A tryptophan sits on an exposed strand of this target, flanked by a histidine and two leucines. What should a binder place against it? Keep that question in mind, because the rest of the site is built around the same strand: a greasy helix with a few acidic residues runs nearby, and the chain's first methionine lies at one edge.

The target is a 3'-5' exonuclease from Rhodobacterales, possibly one domain of the full protein. Enzymes of this kind remove nucleotides from the 3' end of a nucleic acid strand.

Target sequence: MFPDRESELVALSQWAQLLRSDGIEPDEIAVLVRSEELVEEFSDFDKFVLLPMHEAKGAEFRAVAVAALDHDKLPDEGRIYAARDEPQLDEVMATERHLLYVAATRARDHLWLSGVEPISEFLADILEAAARS

The binder is a nanobody, a single antibody domain that makes contact mainly through three loops, CDR1, CDR2 and CDR3. Its residues are numbered straight along the chain, not by an antibody scheme.

Starting nanobody: QVQLQESGGGLVQPGGSLRLSCAASGDISRFQNMGWYRQSPGKQRELVATIFNGGSTYHVYSVKGRFTISRENAKNAWYLQMNSLKPEDTGVYYCHALDYSPKNSWGQGTQVTVSS

This is the structural model for those sequences.
Amino acid sequence: MFPDRESELVALSQWAQLLRSDGIEPDEIAVLVRSEELVEEFSDFDKFVLLPMHEAKGAEFRAVAVAALDHDKLPDEGRIYAARDEPQLDEVMATERHLLYVAATRARDHLWLSGVEPISEFLADILEAAARS
Amino acid sequence: QVQLQESGGGLVQPGGSLRLSCAASGDISRFQNMGWYRQSPGKQRELVATIFNGGSTYHVYSVKGRFTISRENAKNAWYLQMNSLKPEDTGVYYCHALDYSPKNSWGQGTQVTVSS
């Protein structure tokens, strides 16, 4: 976990370079972030499979980075604010947890987890999903 | 394969303290995170705290301010200082590490019992 986005991006780039030196091709590496706004922040990784988490459903990759696990990025605040009552909020939270589980389980060979402090409280869910493998 | 061994569990009164230790058989710089899970009877194993290779720590809400994770890279070890223990902290505590492969490494578990 990192003090700022620039530090996260540098470290992720170094990790990706090691994978490339091991013969893993760009289309076998996914970088998953929660939102389209974050996809733009990670645009240096557009030579890899750079996607919002909901677009990775049904796919798998040799290597997956689940990045930007930040407090204010996960769960998605726009979806939280759109919930009108407790049942809708519960559904949003359950869906957000499921997206994290799916993201953490897309990797066949290599998994990277990162974010900028303060870290999302949903980090426990993704770490627990990774620990079950 | 890296082997992990816990120590420091035991029986303690509410409000008491324990320090758990995890010794790894290999270089812990290979792990992307290393930490502690616990399992209460009839429940799933849950995260308690973890420390990332860069030194950043994460504690679940139920233990924030009471538990502190730390590590000693030179000793290939990490620790959980548990203060202000409550009966709900009772369970088997496992040290855990995740590498970049990703492979999980687990200890055998140490019992922590908080009871009057």

The structures and the effects of every swap are computed from models of the interface, not measured at the bench. Whether any of these designs really binds is unknown.

How does the starting nanobody meet the site in the model? From CDR3, Y100 pairs backbone to backbone with target L111 and lays its ring on target W112. From CDR1, the Q32 side chain hydrogen-bonds to the backbone of target L111 and L113. From CDR2, F52, S56 and Y58 cover target M1, L123 and A124. This is the first working design. Each swap is judged against the working design of the moment, and replaces it only if it is predicted to do better.

## Q32E

Q: Consider this statement: Q32E would impair recognition of the target. True?

A: True; recognition is predicted to be strongly impaired, and the working design stays as it is. Q32, in CDR1, hydrogen-bonds through its side chain to the backbone of target L111 and L113. With E32 the model no longer settles on a reliable arrangement, so no new contacts can be read. Glutamate is close to glutamine in size but carries a negative charge, and that charge is probably what this spot tolerates poorly.

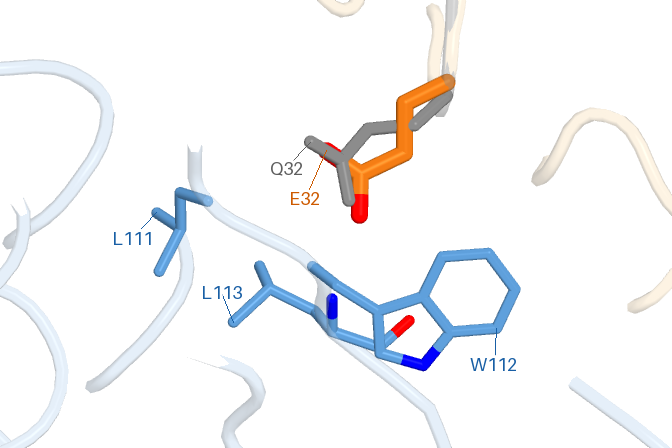
Q32E in CDR1, laid onto the earlier design's pose, with the old side chain gray, the new one orange, and target L111, W112 and L113 blue. These views use one predicted model apiece and draw its polar contacts as dashes; only those that persist from model to model count as bonds in the text.

## Y58F

Q: How does the Y58F swap alter the interaction between nanobody and target?

A: The interaction is predicted to be enhanced, and F58 joins the working design. Y58, in CDR2, hydrogen-bonds to the backbone of target E121 and rests on L123 and A124. F58 gives up that bond but keeps its ring against L123 and A124, and now touches E121 too. Nearby, the binder's T50 gains contact with target L127, and its K64 forms a salt bridge with target E121. A likely reading is that the ring matters more here than the hydroxyl.

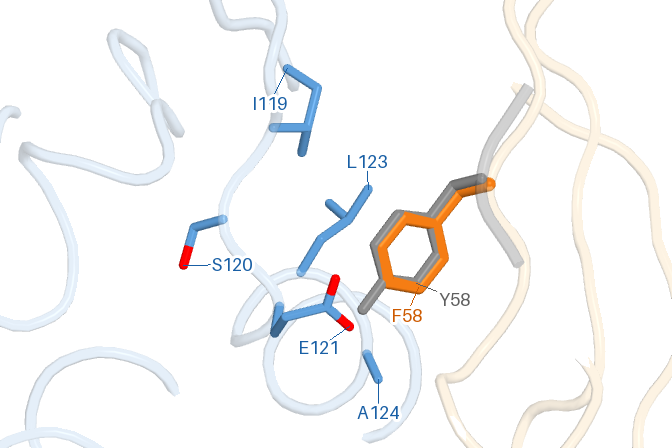
Y58F in CDR2, beside target I119, S120, E121, L123 and A124.

## F58L

Q: I'm sorry to bother you, but could you say whether F58L is a favourable change for binding the target?

A: No, it is predicted to be unfavourable, by a plain margin, so F58 stays. L58 still covers target L123 and A124, but it trades contact with E121 for contact with I119, and the binder's T50 loses its hold on target L127. Leucine is greasy enough for this patch, but it has no flat aromatic ring, which may be what the site misses.

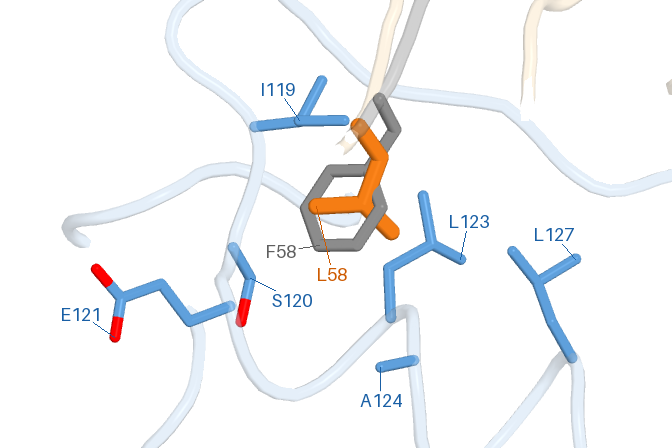
F58L in CDR2, beside target I119, S120, E121, L123, A124 and L127.

## P102I

Q: Would P102I impair recognition of the target?

A: Not so; recognition is predicted to improve, and I102 is carried forward. This CDR3 residue lies at the end of the target's exposed strand. P102 touches only target L111 in the working design, whereas I102 reaches A107, D109, H110 and L111. The larger, greasy side chain plausibly helps by covering more of the target's surface.

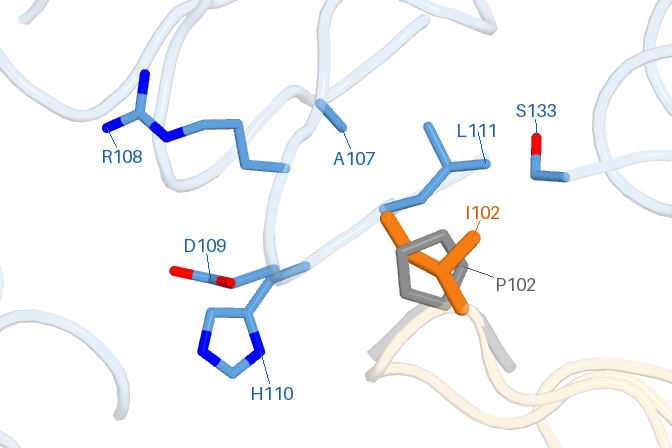
P102I in CDR3, beside target A107, R108, D109, H110, L111 and S133.

## F52W

Q: What does the F52W swap, in CDR2, do to the interaction between nanobody and target?

A: The interaction is predicted to be diminished, plainly though not drastically, so F52 stays. The contacts alone would not suggest this. F52 sits on target M1, L123 and L127; W52 keeps all three and adds L113. The one recorded loss is that the binder's Q32 no longer rests against target L113. That is a thin basis for an explanation, so the cause is best left open.

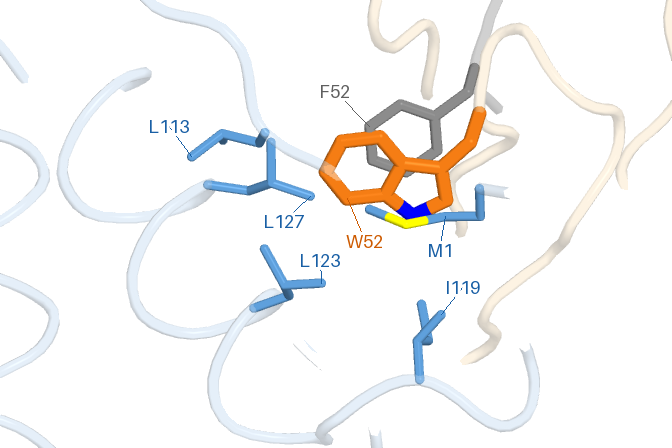
F52W in CDR2, beside target M1, L113, I119, L123 and L127.

## S101Y

Q: Sorry to trouble you, but is S101Y a favourable change for binding the target?

A: Neutral: it is predicted to be neither favourable nor harmful, and S101 stays. In CDR3, S101 lies close to target D109 and H110 with hardly any side-chain contact. Y101 does lean on H110, yet the predicted gain is nil. Contact with the histidine is apparently not enough by itself to improve this position.

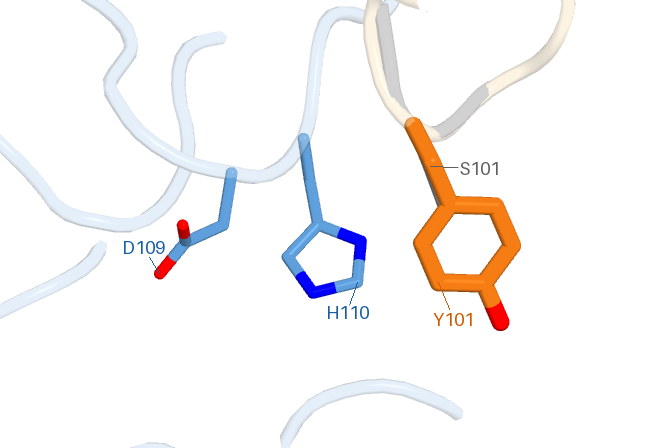
S101Y in CDR3, beside target D109 and H110.

## F58I

Q: Back to position 58 in CDR2. F58I would impair recognition of the target: true or not?

A: True, recognition is predicted to be badly impaired, and F58 stays. F58 touches target I119, E121, L123 and A124, while I58 keeps only L123. Isoleucine is greasy but smaller than phenylalanine and has no ring, so it probably leaves much of the patch uncovered. Its predicted loss is larger than the one for leucine, which held on to more neighbours.

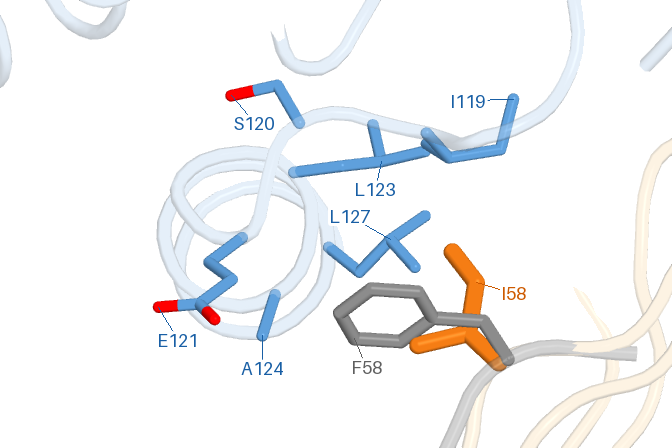
F58I in CDR2, beside target I119, S120, E121, L123, A124 and L127.

## T50L

Q: How does T50L change the way the nanobody meets the target?

A: The interaction is predicted to be greatly weakened, and T50 stays. This residue, at the start of CDR2, rests on target L127. One might expect a greasier side chain to suit a leucine, but with L50 the model gives no dependable arrangement of the two proteins. There are no new contacts to compare, so the reason stays unexplained.

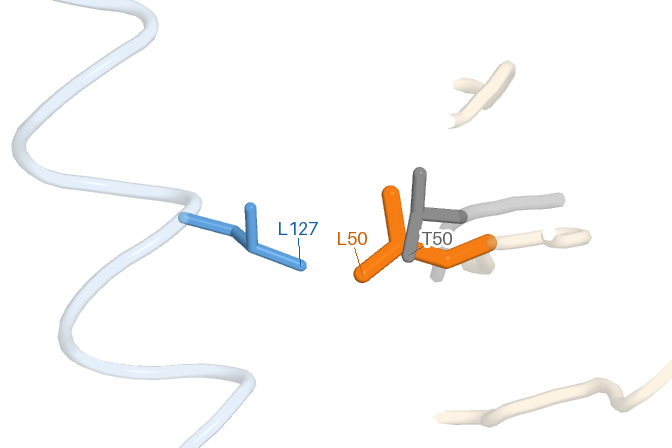
T50L in CDR2, beside target L127.

## S101D

Q: Might I ask whether S101D is a favourable change for binding the target?

A: Yes, it is predicted to be favourable, and D101 enters the working design. S101 made almost no contact with target D109 and H110; D101 forms a hydrogen bond with H110. An acidic side chain facing a histidine is a sensible polar match, and that probably accounts for the gain. The earlier tyrosine touched the same histidine without such a bond.

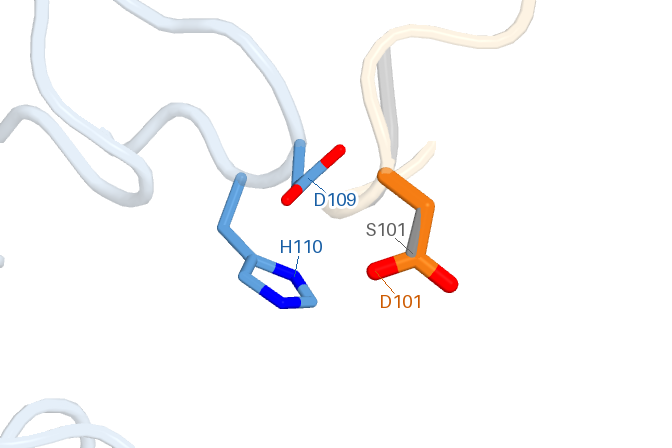
S101D in CDR3, beside target D109 and H110.

## F58L, with D101 in place

Q: The working design has changed since F58L was first tried. Would the swap now impair recognition?

A: True, it is predicted to do so again, by a plain margin, and F58 stays. The contacts change as before: L58 keeps target L123 and A124, exchanges E121 for I119, and the binder's T50 loses target L127. The preference for phenylalanine therefore holds in both backgrounds, which supports the idea that the aromatic ring counts.

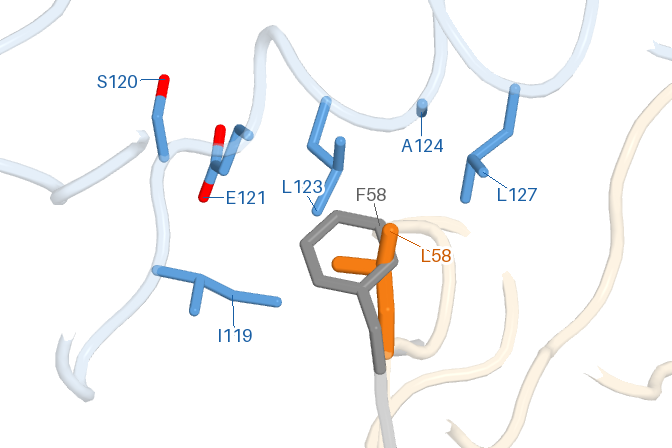
F58L in CDR2 of the design carrying D101, beside target I119, S120, E121, L123, A124 and L127.

## D101W

Q: State how the D101W swap, in CDR3, alters the interaction.

A: It is predicted to be severely diminished, so D101 stays. D101 holds target H110 with a hydrogen bond; W101 only lies against it. Losing the acidic partner fits the direction of the change. It does not fully explain the size, since the uncharged S101 and Y101 were both tolerated earlier.

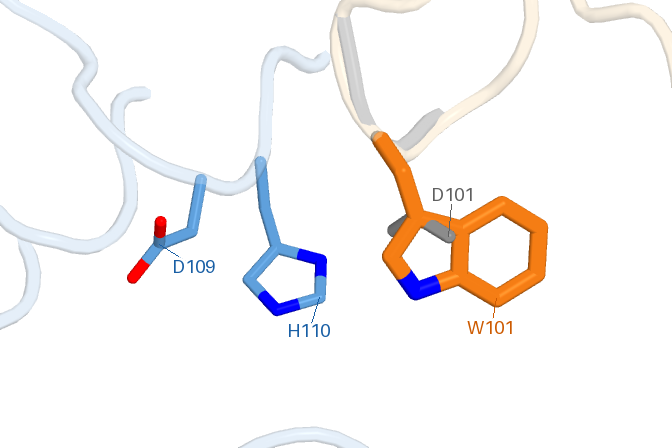
D101W in CDR3, beside target D109 and H110.

## Y100N

Q: Forgive the question, but is Y100N, in CDR3, favourable for binding the target?

A: No, it is predicted to be strongly unfavourable, and Y100 stays. Y100 pairs backbone to backbone with target L111 and rests its ring on W112. N100 loses both and instead makes a backbone hydrogen bond to H110. Elsewhere, Q32 loses its bond to the backbone of L113, T50 its contact with L127, and D101 its bond to H110. Asparagine has no aromatic ring to offer the tryptophan, a likely part of the problem, but here the backbone pairing goes as well.

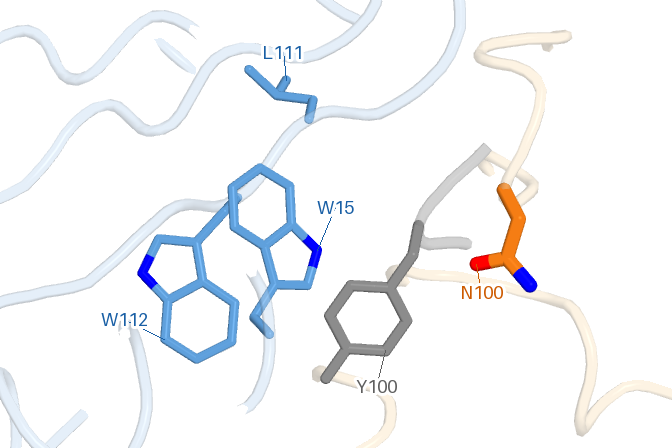
Y100N in CDR3, beside target W15, L111 and W112.

## Q32L/S56N/L98E

Q: Three swaps arrive together: Q32L in CDR1, S56N in CDR2 and L98E in CDR3. Would they impair recognition?

A: True, recognition is predicted to be heavily impaired, and none is kept. Q32 bonds to the backbone of target L111 and L113 and touches W112; S56 bonds to the backbone of M1 and to E117; L98 only skims A130. The triple variant has no trustworthy modelled arrangement. Leucine cannot replace glutamine's side-chain hydrogen bonds, which may contribute, but the three swaps cannot be separated.

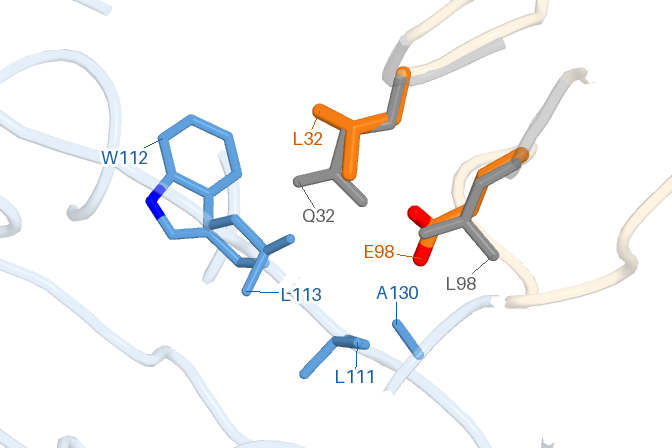
Q32L and L98E, laid onto the earlier design's pose, beside target L111, W112, L113 and A130.

## H96M

Q: What does H96M, in CDR3, do to the interaction between the two proteins?

A: It is predicted to be greatly diminished, so H96 stays. H96 rests on target A131, a small residue on the helix. With M96 the model does not commit to a binding arrangement. A single contact with an alanine hardly accounts for so large a predicted loss, and the contacts offer no further clue.

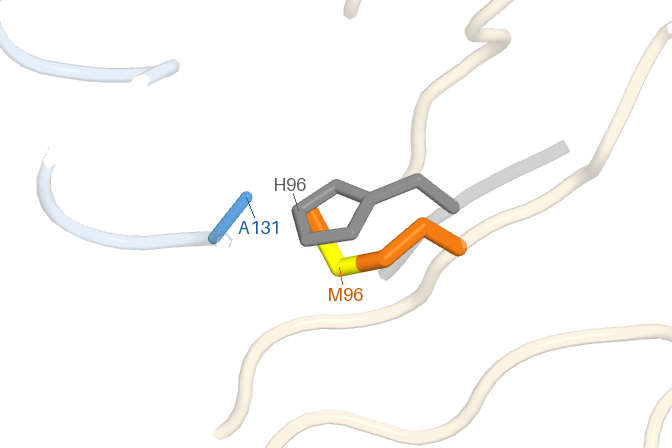
H96M in CDR3, beside target A131.

## N33V/F52W/G54N

Q: If I may ask, is the combination of N33V in CDR1 with F52W and G54N in CDR2 favourable for binding the target?

A: Yes, it is predicted to be favourable, and all three swaps are carried forward. V33, like N33, barely meets target L127. W52 keeps M1 and L123, gains L113 and loses L127. N54 forms a side-chain hydrogen bond to the backbone of M1, where G54 had no steady contact. There are costs: Y37 loses its bond to the backbone of L127 and its contact with A131, and L47 loses a backbone bond to E128. The new polar contact at M1 may help, but no single swap can take the credit. F52W alone was predicted to be harmful in an earlier background.

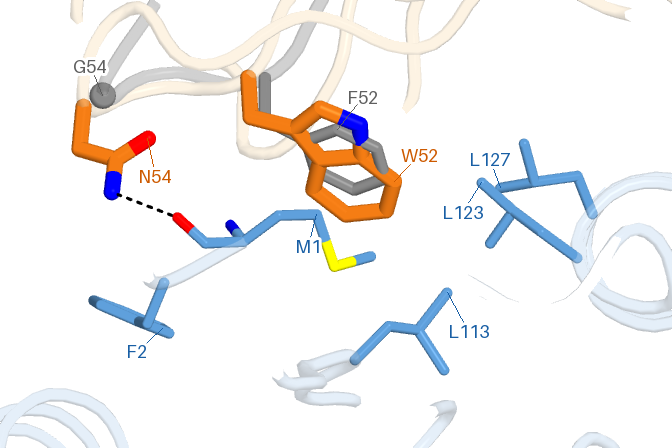
F52W and G54N in CDR2, beside target M1, F2, L113, L123 and L127.

## N54D/S56Q/N104G

Q: Now N54D and S56Q in CDR2, together with N104G in CDR3. Would this trio impair recognition of the target?

A: True, a large impairment is predicted, and the working design is unchanged. N54 and S56 both hydrogen-bond to the backbone of target M1, and N104 bonds to the backbone of A130 while touching A131. The altered design gives no clear modelled arrangement. Glycine has no side chain with which to replace N104's bond, a plausible contributor, but the blame cannot be divided among the three.

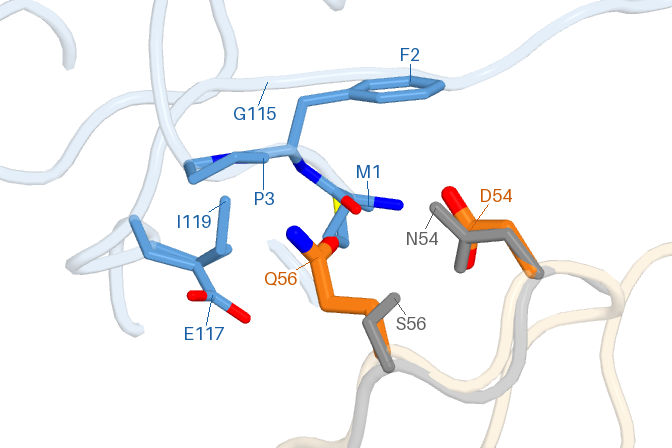
N54D and S56Q in CDR2, laid onto the earlier design's pose, beside target M1, F2, P3, G115, E117 and I119.

## Y100N, with W52 and N54 in place

Q: How does Y100N alter the interaction in the new working design?

A: It is again predicted to be strongly diminished, and Y100 stays. This time N100 keeps the backbone pairing with target L111, and contacts even appear elsewhere: Y37 and L47 meet E128, and W52 meets L127. What disappears is the ring on W112. Since the pairing survives and the predicted loss is still large, the missing aromatic contact is the likelier cause.

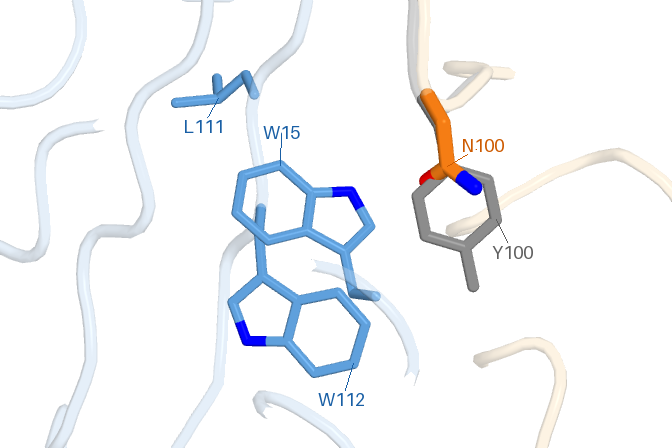
Y100N in CDR3 of the design carrying W52 and N54, beside target W15, L111 and W112.

## The design that stands

Q: Which design is left as the overall best?

A: The one carrying Y58F, P102I, S101D and N33V/F52W/G54N, predicted to be far better than the starting nanobody, with a confidently modelled interface.

Final nanobody: QVQLQESGGGLVQPGGSLRLSCAASGDISRFQVMGWYRQSPGKQRELVATIWNNGSTFHVYSVKGRFTISRENAKNAWYLQMNSLKPEDTGVYYCHALDYDIKNSWGQGTQVTVSS

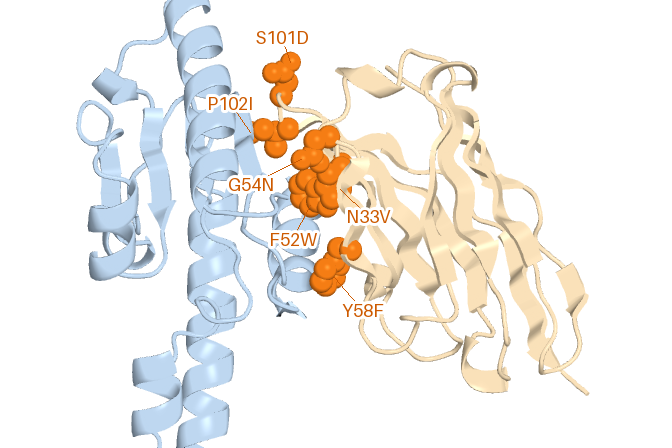
The whole final complex, target pale blue and nanobody pale orange, with the side chains that differ from the start shown as orange spheres.

## What this target wants from a binder

Q: So what belongs against that tryptophan, and around it?

A: The predictions favor an aromatic side chain on W112: Y100 supplies it, and asparagine fails there in two backgrounds. Beside it, the strand's backbone wants a neutral hydrogen-bonding side chain. Q32 fits, and a negative charge at that position should be avoided; leucine looks doubtful too, though it was tried only in company.

At H110, an acidic residue such as D101 is favored over serine, tyrosine or tryptophan. Next to it, a greasy side chain that spreads over A107 to L111 does well, and I102 is preferred to proline.

On the patch around L123, position 58 wants phenylalanine. Tyrosine is predicted to be weaker, leucine weaker than phenylalanine each time it is tried, and isoleucine much weaker. T50 and H96 are best left alone: leucine and methionine there are predicted to be costly, for reasons the contacts do not show.

Around M1, W52 and N54 work as part of a set with V33, so the advice is to keep the set together and not to credit one member. S56 and N104 make useful-looking polar contacts with the target's backbone, but they were changed only alongside other residues, so their own worth remains uncertain.